# A nanobody against ribosome-binding factor A, one mutant at a time

What is the target? It is ribosome-binding factor A from a Patescibacteria group bacterium, a member of a protein family that helps the small ribosomal subunit mature. The sequence used here may be one domain of it.

Target sequence: MFKKEKSQRQKRVSELIRQIASDFINTETNKTSLITVTHVDVAPNLSQAVLFVTVFPESAEESALNFLKRKRSEIKHAVKKNTKMKRIPFFDFEIDQGEKNHQKIEEISIKSRSKK

What binds it? A nanobody, a single antibody domain that reaches its target mainly through three loops, CDR1, CDR2 and CDR3. Residues are numbered sequentially along each chain.

Starting nanobody sequence: QVQLVESGGGLVQAGGSLRLSCAASGSGVEILVMGWYRQAPGKQRELVAVINSGGNTFYADSVEGRSTISSDNAKNTVYLQLSSLKPEDTAVYYCNAGPPPLSDWSNLRQYWGQGTQVTVSS

In silico complex, binder last:
């Protein structure tokens, strides 16, 4: 069986990082956009973590990613301060294209039914 | 599934204030964003204010500076404080919960309350 699934440890670490990063963003943003961390992918060896975000309005995506990248060290510190993790991963940030694609597919499906 | 019940609407004089409440109950998928939309007669439903699970907020330009959204996790309740109310704020206000907003499209994977009427008289 070669099904690739994250371990229970990876799932637990991913959710912990998501919560801490979400709280940090709330305290540090100037509230010009809504930045939501939808999920976190953590490498098995904890060397890297990717935080996937949505940004509203969509026009604020670039500035939000730049903000997050500038705050990378502070996010790492918040995770270190609020956990007992021995190794704190390098954080990278990406727009959650999966969520955007999911909503796009739902929109197309509804419009095609109504245009009959 | 998740049920949303709004309260706090009513008739208020221009310049007045109201506090809307939305109590969530039931079980369902993870809700990342909650908030308020409104619809005036003959107009499309529009976003008023939203708050995500981390506490980050977003306000429509029409209510910026005159509204505050907040949450009380112990009570599973989201509040919208409206102040300096104008006749243009007259609408049915709907509580909403679901995935993060990405566009005007919001009809799938969303929970809606039945709405509470806010009427602002001059």
């Amino acid at each position: 069986m070669f099904k690739k699934e994250k371990s229970q440890r990876q799932k637990r670490v991913s959710e912990l990082i998501r919560q801490i990063a979400s709280d940090f963003i709330n305290t540090e943003t100037n509230k010009t956009s809504l930045i939501t961390v939808t999920h976190v992918d953590v490498a098995p060896n904890l060397s890297q973590a990717v935080l996937f975000v949505t940004v509203f309005p969509e026009s604020a995506e670039e500035s939000a990613l730049n903000f997050l990248k500038r705050k990378r060290s502070e996010i790492k510190h918040a995770v270190k301060k609020n956990t007992k993790m021995k190794r704190i991963p390098f954080f990278d940030f990406e727009i959650d294209q999966g969520e955007k694609n999911h909503q796009k597919i739902e929109e197309i499906s509804i419009k095609s039914r109504s245009k009959k | 599934q998740v049920q949303l019940v709004e309260s706090g609407g009513g008739l208020v004089q221009a310049g007045g204030s109201l506090r809307l409440s939305c109590a969530a109950s039931g079980s369902g998928v993870e809700i990342l964003v909650m908030g308020w939309y409104r619809q005036a007669p003959g107009k499309q439903r529009e976003l008023v204010a939203v708050i995500n699970s981390g506490g980050n907020t977003f306000y429509a330009d029409s209510v910026e500076g005159r509204s505050t959204i907040s949450s009380d996790n112990a009570k599973n309740t989201v509040y919208l404080q409206l102040s300096s109310l104008k006749p243009e704020d007259t609408a049915v206000y709907y509580c909403n919960a679901g995935p993060p907003p990405l566009s005007d499209w919001s009809n799938l994977r969303q929970y809606w309350g039945q709405g509470t009427q806010v009427t602002v008289s001059s």

Where does the starting nanobody sit? In its modelled pose, it covers target strand residues S33 to T38, with T54 and F56 beside them. CDR2 also reaches N26 on one helix, while CDR3 leans on a stretch from E99 to I110 that is rich in acidic residues. The site therefore offers greasy patches, exposed polar backbone and negative charge.

How firm is all this? The structures and the binding effects are both computed, not measured, and only experiments could confirm them.

Each mutant below is built on the working design, meaning the best one so far, and is compared with it.

## 1. W105R

W105 lies in CDR3 and packs on the target's E107. What happens when this large aromatic residue becomes a positively charged arginine?

Computed binding stays about the same, so the working design is unchanged. R105 still packs on E107 and adds a salt bridge to it, as expected when opposite charges meet. Elsewhere, the binder's N56 gains packing on the target's N26, while L32 loses its packing on T36. The new salt bridge brings no clear predicted gain, perhaps because the tryptophan's bulk was worth about as much.

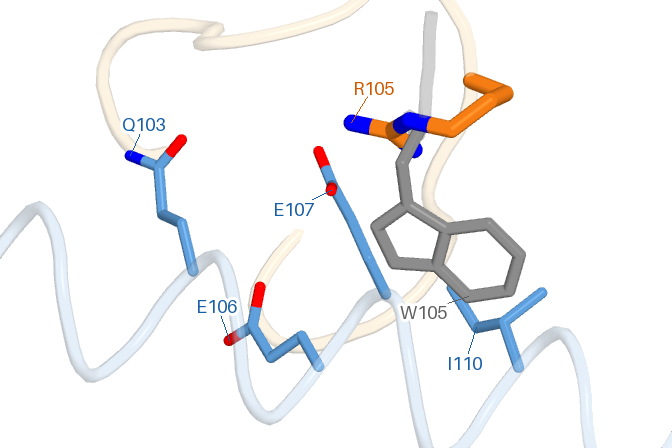
Close-up of the W105R mutation, with the old side chain in gray, the new one in orange, and target residues Q103, E106, E107 and I110 in blue. Only one of the repeated predictions is pictured each time, with dashes for its possible hydrogen bonds; the description keeps to bonds found in a majority of the models.

## 2. L32N

L32, in CDR1, packs on the target's T36 and T38. Can a polar asparagine of similar size take its place?

The mutant is predicted to bind far worse, and L32 stays in the working design. The model finds no reliable placement for the mutant on the target, so contacts for N32 cannot be read. A likely reason is polarity: asparagine gives up the greasy surface that leucine lays against the two threonines.

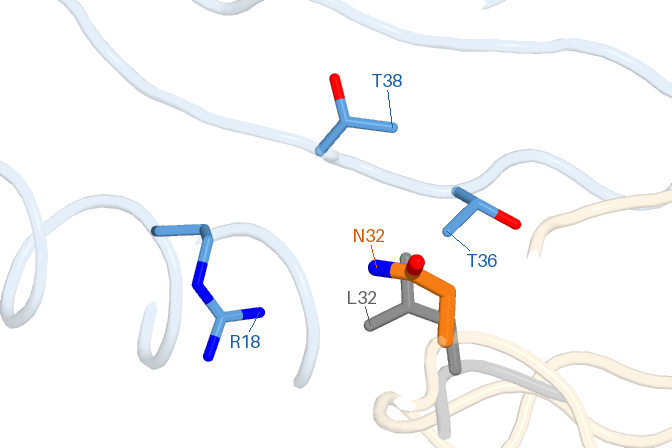
Close-up of the L32N mutation, with target residues R18, T36 and T38.

## 3. N56D, P99K and P100H

This mutant changes two loops. In CDR2, N56 packs on the target's L34, its side chain hydrogen-bonds to the backbone of I35, and its own backbone hydrogen-bonds to N26. In CDR3, P99 only grazes E99 and Q103, while P100 packs on T36, T38 and T54 and makes a backbone hydrogen bond to Q103. What if they become aspartate, lysine and histidine?

Computed binding goes down by a large margin, and the working design stands. The mutant's pose is too uncertain to show which contacts survive. N56D puts a negative charge where a neutral side chain sat, and P100H replaces a compact, greasy residue with a more polar one; either could hurt. The three mutations arrive together, so the loss cannot be assigned to one of them.

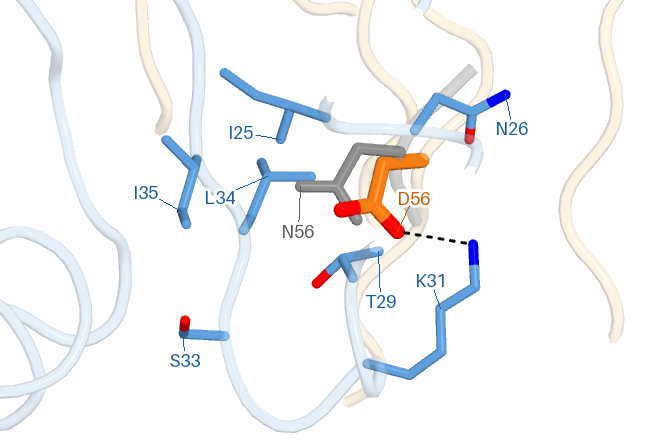
Close-up of the N56D mutation, with target residues I25, N26, T29, K31, S33, L34 and I35.

## 4. N52W, F58V and P100T

N52, in CDR2, packs on the target's L34 and uses its side chain to hydrogen-bond to T36 and the backbone of I35. Nearby, F58 packs on S33, F56 and P57. Do tryptophan at 52, valine at 58 and threonine at 100 suit the same surface?

They are predicted to bind far worse as a set, so none is carried forward. No trustworthy pose emerges for the mutant. Tryptophan cannot replace both of asparagine's side-chain hydrogen bonds, and valine is smaller than phenylalanine and not aromatic. These are plausible costs, but the result does not separate them from the effect of P100T.

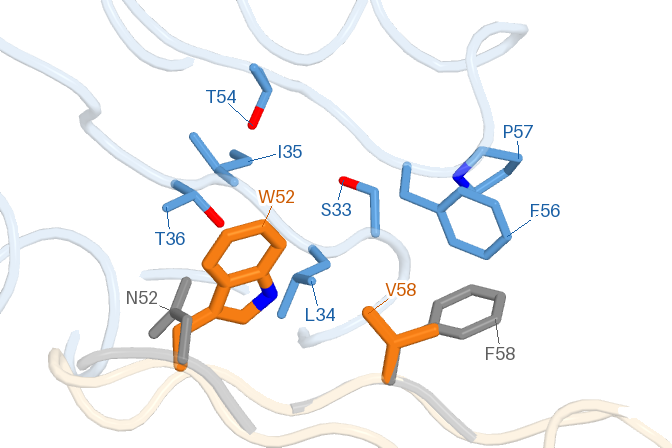
Close-up of the F58V and N52W mutations, with the mutant laid onto the earlier design's pose and target residues S33, L34, I35, T36, T54, F56 and P57.

## 5. G54N, W105R and R109Q

G54, in CDR2, makes a backbone hydrogen bond to the target's N26. R109, in CDR3, forms salt bridges with E99 and E106, and also packs on and hydrogen-bonds to H102. How does the complex respond when G54N and R109Q join W105R?

Computed binding goes down plainly, and the working design is kept. W105R alone left the prediction about level, so suspicion falls on the other two mutations, though neither is isolated. Glutamine is neutral and cannot keep R109's salt bridges, which may explain part of the loss. The mutant's own contacts remain unresolved.

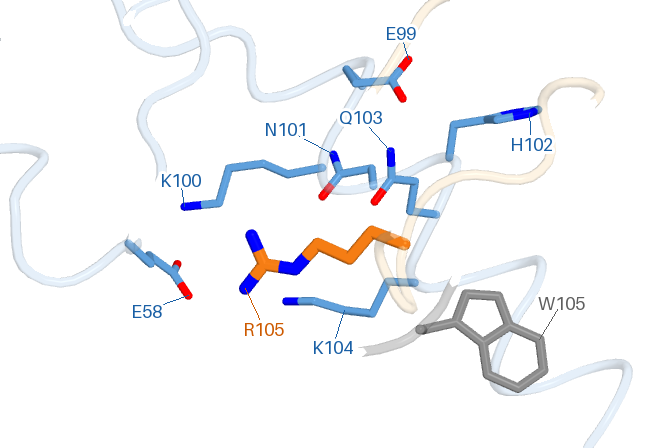
Close-up of the W105R mutation, with the mutant laid onto the earlier design's pose and target residues E58, E99, K100, N101, H102, Q103 and K104.

## 6. F58R

Here F58 changes by itself. Can arginine, long and positively charged, do the work of an aromatic ring against S33, F56 and P57?

The mutant is predicted to bind far worse, and F58 remains. With no other mutation present, the drop belongs to this position. The probable reason is that a charged side chain is a poor match for the greasy surface of F56 and P57. Where R58 would settle is not clear from the model.

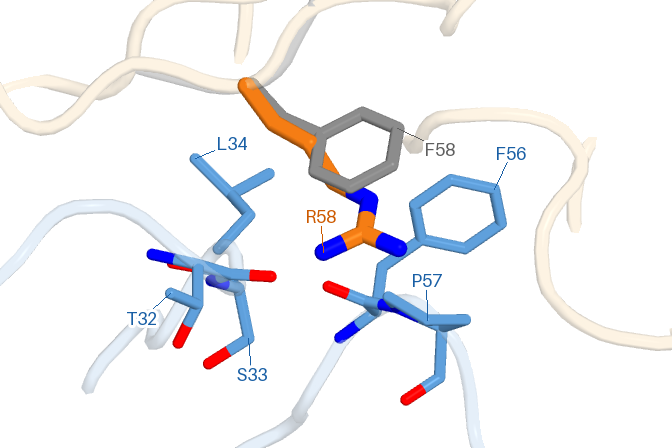
Close-up of the F58R mutation, with the mutant laid onto the earlier design's pose and target residues T32, S33, L34, F56 and P57.

## 7. G54S

G54 has no side chain, and its contact with the target's N26 comes from its backbone. Does it matter if a small hydroxyl-bearing side chain appears there?

It does in the model: computed binding goes down, and glycine is retained. The loss is plain, though not among the largest. Even serine adds bulk and limits the flexibility that glycine allows, which may disturb this close approach. That is only an inference, since the mutant has no dependable pose to examine.

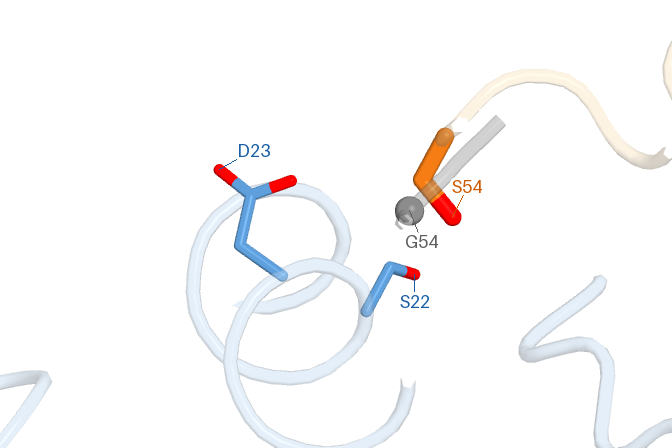
Close-up of the G54S mutation, with target residues S22 and D23.

## 8. N52S, G55S and F58Y

These three CDR2 mutations look mild. Serine at 52 is still polar, serine at 55 is small, and tyrosine at 58 is still aromatic. G55 itself only brushes the target's N26. Is the set tolerated?

No, it is predicted to bind far worse, and the working design does not change. Serine is shorter than asparagine and may not reach the partners of N52, namely L34, T36 and the backbone of I35. Tyrosine also brings a polar hydroxyl towards the greasy F56 and P57. The model places the mutant too loosely to choose between these explanations.

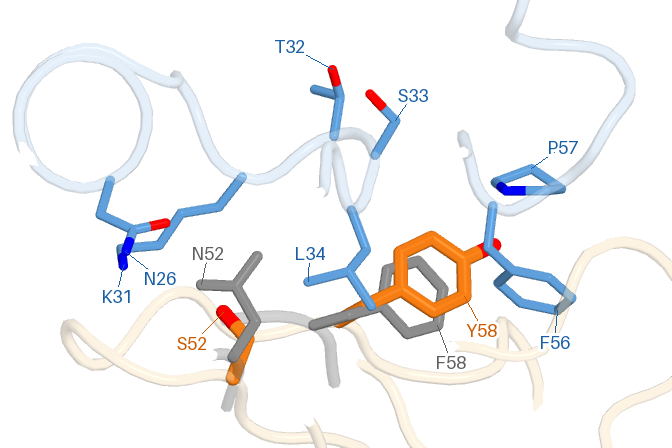
Close-up of the F58Y and N52S mutations, with target residues N26, K31, T32, S33, L34, F56 and P57.

## 9. G55H, P100E and R109Y

This mutant gives G55 a histidine side chain, turns P100 into a negatively charged glutamate, and exchanges the positive R109 for tyrosine. How does that suit a target surface carrying E99 and E106?

Computed binding goes down, and all three mutations are dropped. Two of them move the charge in an unfavorable direction: the salt bridges of R109 cannot form with tyrosine, and P100E adds a negative charge to a loop that faces acidic residues. This is a reasonable account, but G55H may contribute too, and the new contacts are not resolved.

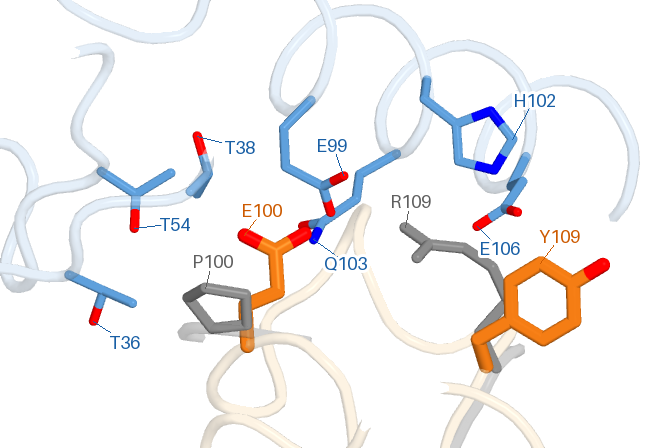
Close-up of the R109Y and P100E mutations, with the mutant laid onto the earlier design's pose and target residues T36, T38, T54, E99, H102, Q103 and E106.

## 10. L32E, G54L and N56Y

Now L32 becomes a charged glutamate, G54 a bulky leucine and N56 a large tyrosine. Can CDR1 and CDR2 absorb all three?

The mutant is predicted to bind far worse, and the working design holds its place. The greasy contact of L32 with T36 and T38 is a poor place for a negative charge, in keeping with the large loss seen for L32N alone. G54L and N56Y may add to the damage, but their shares are unknown. The mutant's pose is not reliable enough to tell.

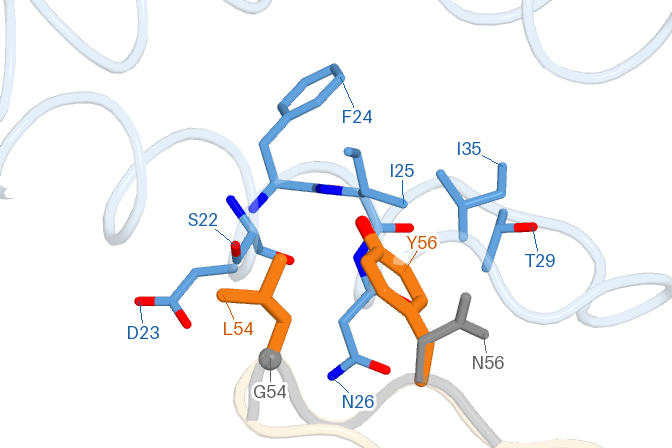
Close-up of the N56Y and G54L mutations, with the mutant laid onto the earlier design's pose and target residues S22, D23, F24, I25, N26, T29 and I35.

## 11. L32A, S53T and G55A

Alanine at 32 stays nonpolar but is much smaller than leucine. S53, which only skims the target's R18, becomes threonine, and G55 becomes alanine. Is a nonpolar residue at 32 enough, whatever its size?

Computed binding goes down by a large margin, so the set is not adopted. Alanine has too little side chain to cover T36 and T38 as leucine does, which suggests that size matters as well as greasiness. The two CDR2 mutations touch positions with only marginal contacts, but they cannot be cleared of blame. Here too, the model commits to no pose.

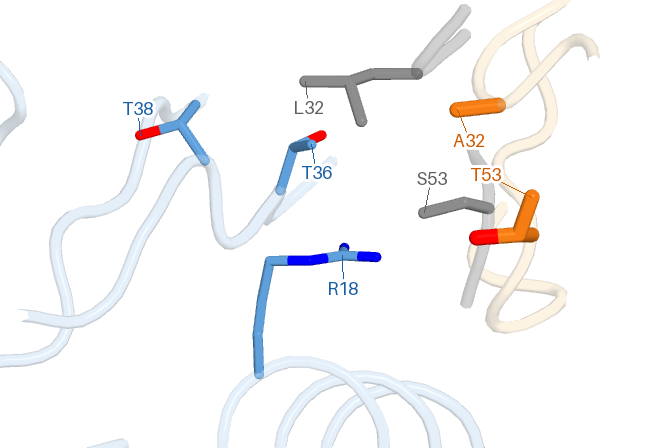
Close-up of the L32A and S53T mutations, with the mutant laid onto the earlier design's pose and target residues R18, T36 and T38.

## 12. L108V

L108, in CDR3, packs on the target's E106 and I110. What does it cost to shorten this leucine to valine, keeping it nonpolar?

The mutant is predicted to bind worse, and L108 stays. Because the mutation is made alone, the plain drop points to this position. Valine's smaller side chain probably covers less of the target, although its actual contacts cannot be read with confidence.

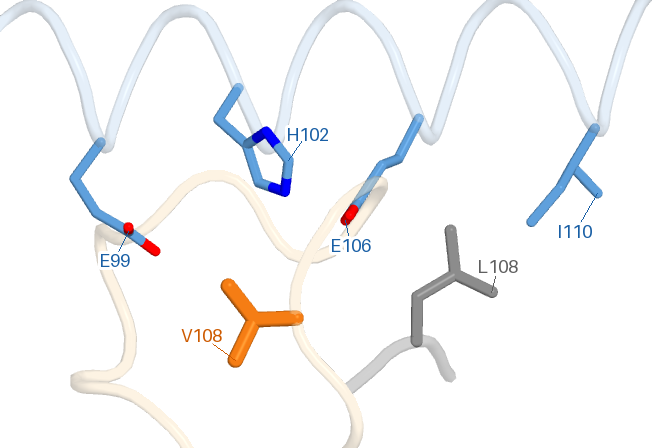
Close-up of the L108V mutation, with the mutant laid onto the earlier design's pose and target residues E99, H102, E106 and I110.

## 13. N52D, F58L and R109Q

This mutant puts a negative charge at 52, a non-aromatic leucine at 58 and a neutral glutamine at 109. Can the interface keep its hold?

Computed binding goes down sharply, and the working design is unchanged. Losing the positive charge opposite E99 and E106 is one likely cost. Leucine is greasy like phenylalanine but lacks its ring, so F58L may be another. With N52D also present and no settled pose, the damage cannot be divided among them.

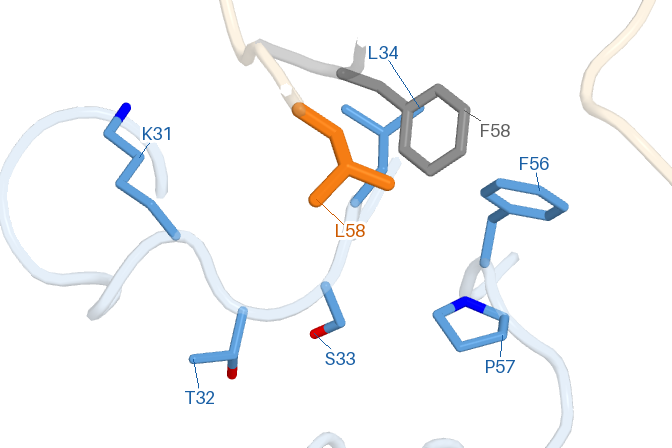
Close-up of the F58L mutation, with target residues K31, T32, S33, L34, F56 and P57.

## 14. G54I, L102P and L108F

L102, in CDR3, packs on the target's T54, E99, K100 and Q103. What if it becomes proline, while G54 gains a branched isoleucine and L108 a larger phenylalanine?

The mutant is predicted to bind far worse, and nothing is carried forward. Proline is smaller than leucine and more rigid, so L102P could both lose contact and alter the loop. G54I places bulk where glycine had none, the same kind of change that G54S makes on a smaller scale. No single cause can be named, and the contacts remain undefined.

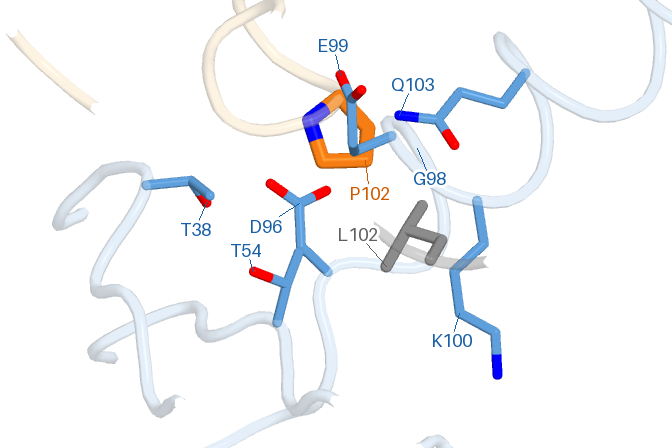
Close-up of the L102P mutation, with the mutant laid onto the earlier design's pose and target residues T38, T54, D96, G98, E99, K100 and Q103.

## 15. P100D

P100 has so far changed only in company. What does a negatively charged aspartate do there by itself?

Computed binding goes down by a large margin, and P100 is kept. This time the loss can be tied to the position. Proline's nonpolar surface packs on T36, T38 and T54, and a charged side chain is probably a poor substitute. Whether the backbone hydrogen bond to Q103 survives is unknown, because the mutant has no firm pose.

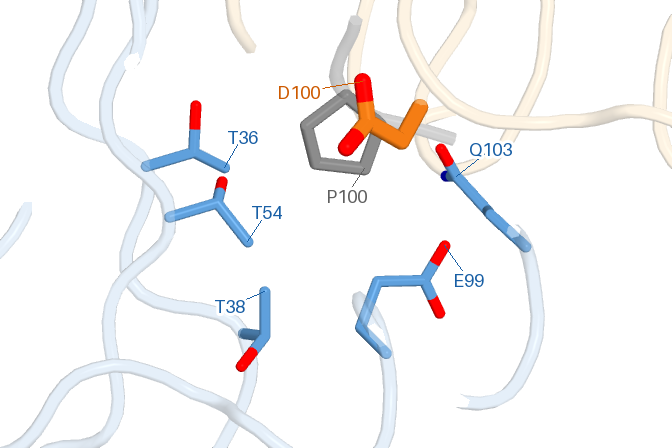
Close-up of the P100D mutation, with the mutant laid onto the earlier design's pose and target residues T36, T38, T54, E99 and Q103.

## 16. N56V

Valine at 56 could still offer a nonpolar surface to the target's L34. Does the binder need the polar side chain of N56 as well?

The prediction suggests so: the mutant is expected to bind worse, and N56 stays. Valine cannot make the side-chain hydrogen bond to the backbone of I35, which fits the plain loss. The model does not show what V56 touches instead.

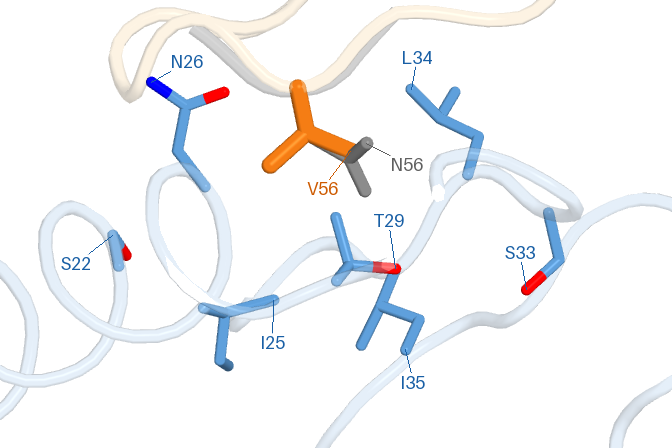
Close-up of the N56V mutation, with the mutant laid onto the earlier design's pose and target residues S22, I25, N26, T29, S33, L34 and I35.

## 17. P99S, P100V and W105R

Three CDR3 positions change together: P99 to a small polar serine, P100 to a nonpolar valine, and W105 to arginine. What becomes of the loop?

The mutant is predicted to bind far better, and it becomes the working design. The pose also changes, so old and new contacts do not match one for one. S99 and V100 have no steady contact with the target. R105 now packs on R18, its side chain hydrogen-bonds to the backbone of T38, and its own backbone hydrogen-bonds to H39. It also sits near the like charge of R18, an apparent drawback.

W105R alone made little difference in the old pose, so it does not explain the gain by itself. Replacing two rigid prolines may let the loop rearrange, but the mutations are not separated.

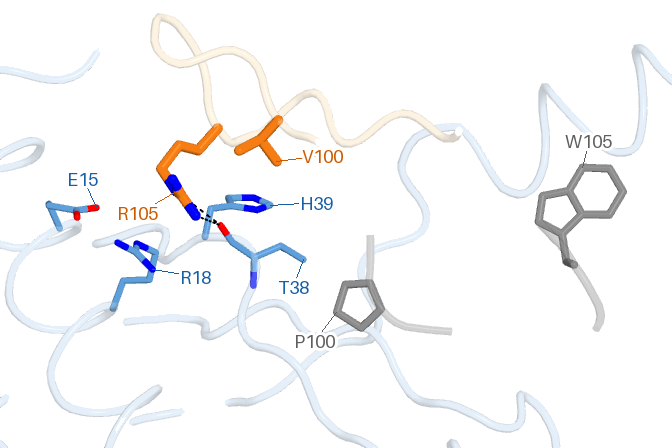
Close-up of the W105R and P100V mutations, with the old binder laid onto the new pose and target residues E15, R18, T38 and H39.

## 18. G98L

In the new working design, CDR3 residue G98 makes no steady contact with the target. Can a leucine there find something to hold?

Yes, computed binding goes up again, and the mutant becomes the working design. L98 packs on T54 and F56, giving the loop a greasy contact that glycine, with no side chain, could not supply. Elsewhere in the binder, V33 gains packing on T36, while Q110 packs on E99 and makes a backbone hydrogen bond to it.

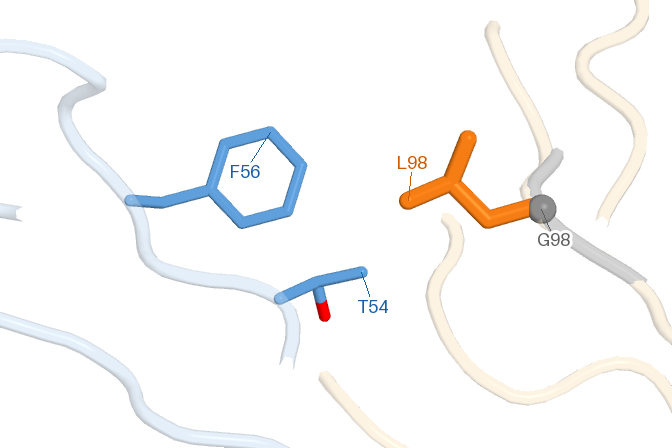
Close-up of the G98L mutation, with target residues T54 and F56.

## The final design

Which design finishes best? It is the last one, carrying P99S, P100V, W105R and G98L, and it is predicted to bind far better than the starting nanobody.

Final nanobody sequence: QVQLVESGGGLVQAGGSLRLSCAASGSGVEILVMGWYRQAPGKQRELVAVINSGGNTFYADSVEGRSTISSDNAKNTVYLQLSSLKPEDTAVYYCNALSVPLSDRSNLRQYWGQGTQVTVSS

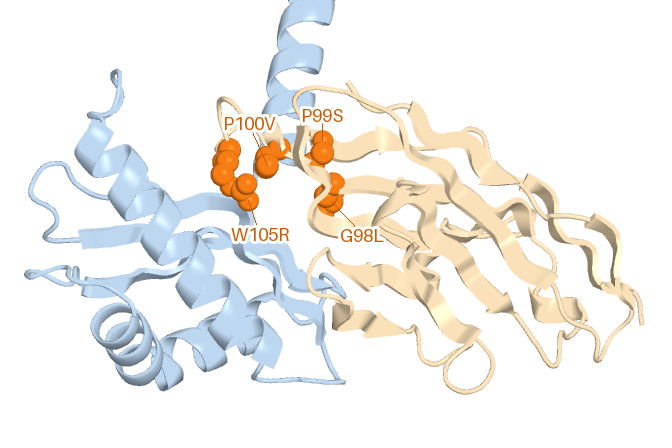
The whole final complex, with the target in pale blue, the binder in pale orange, and the side chains that differ from the start shown as orange spheres.

## What this target wants from a binder

Which positions carry the modelled interface? The center is greasy. F58, L47, V50 and L98 gather around the target's F56, while L32 packs on T38. The predictions favor a large nonpolar residue at 32, since asparagine alone fails badly and the sets containing alanine or glutamate do too. At 58 they favor phenylalanine: arginine alone is strongly disfavored, and valine, leucine and tyrosine appear only in losing sets.

Where does polarity help? N56 holds N26 in the final pose, and valine there is predicted to be worse. N52 packs on L34 and hydrogen-bonds to T36, but its replacements were never tested alone, so its importance is less certain. G54 is best left as glycine, since even serine costs predicted binding.

What should CDR3 supply? Leucine at 98 is the clearest gain. Leucine at 108 is favored over valine, though that test was made in the earlier pose. Aspartate at 100 is strongly disfavored there, while valine is accepted as part of the set that shifts the pose. Arginine at 105 reaches T38 and H39, but its value seems to depend on that new pose, and its closeness to R18 is a reason for caution. The salt bridges of R109 belong to the earlier pose and are not part of the final interface.

What is best avoided? The predictions speak against charge in the greasy center, added bulk at G54, and trimming leucines that already pack well.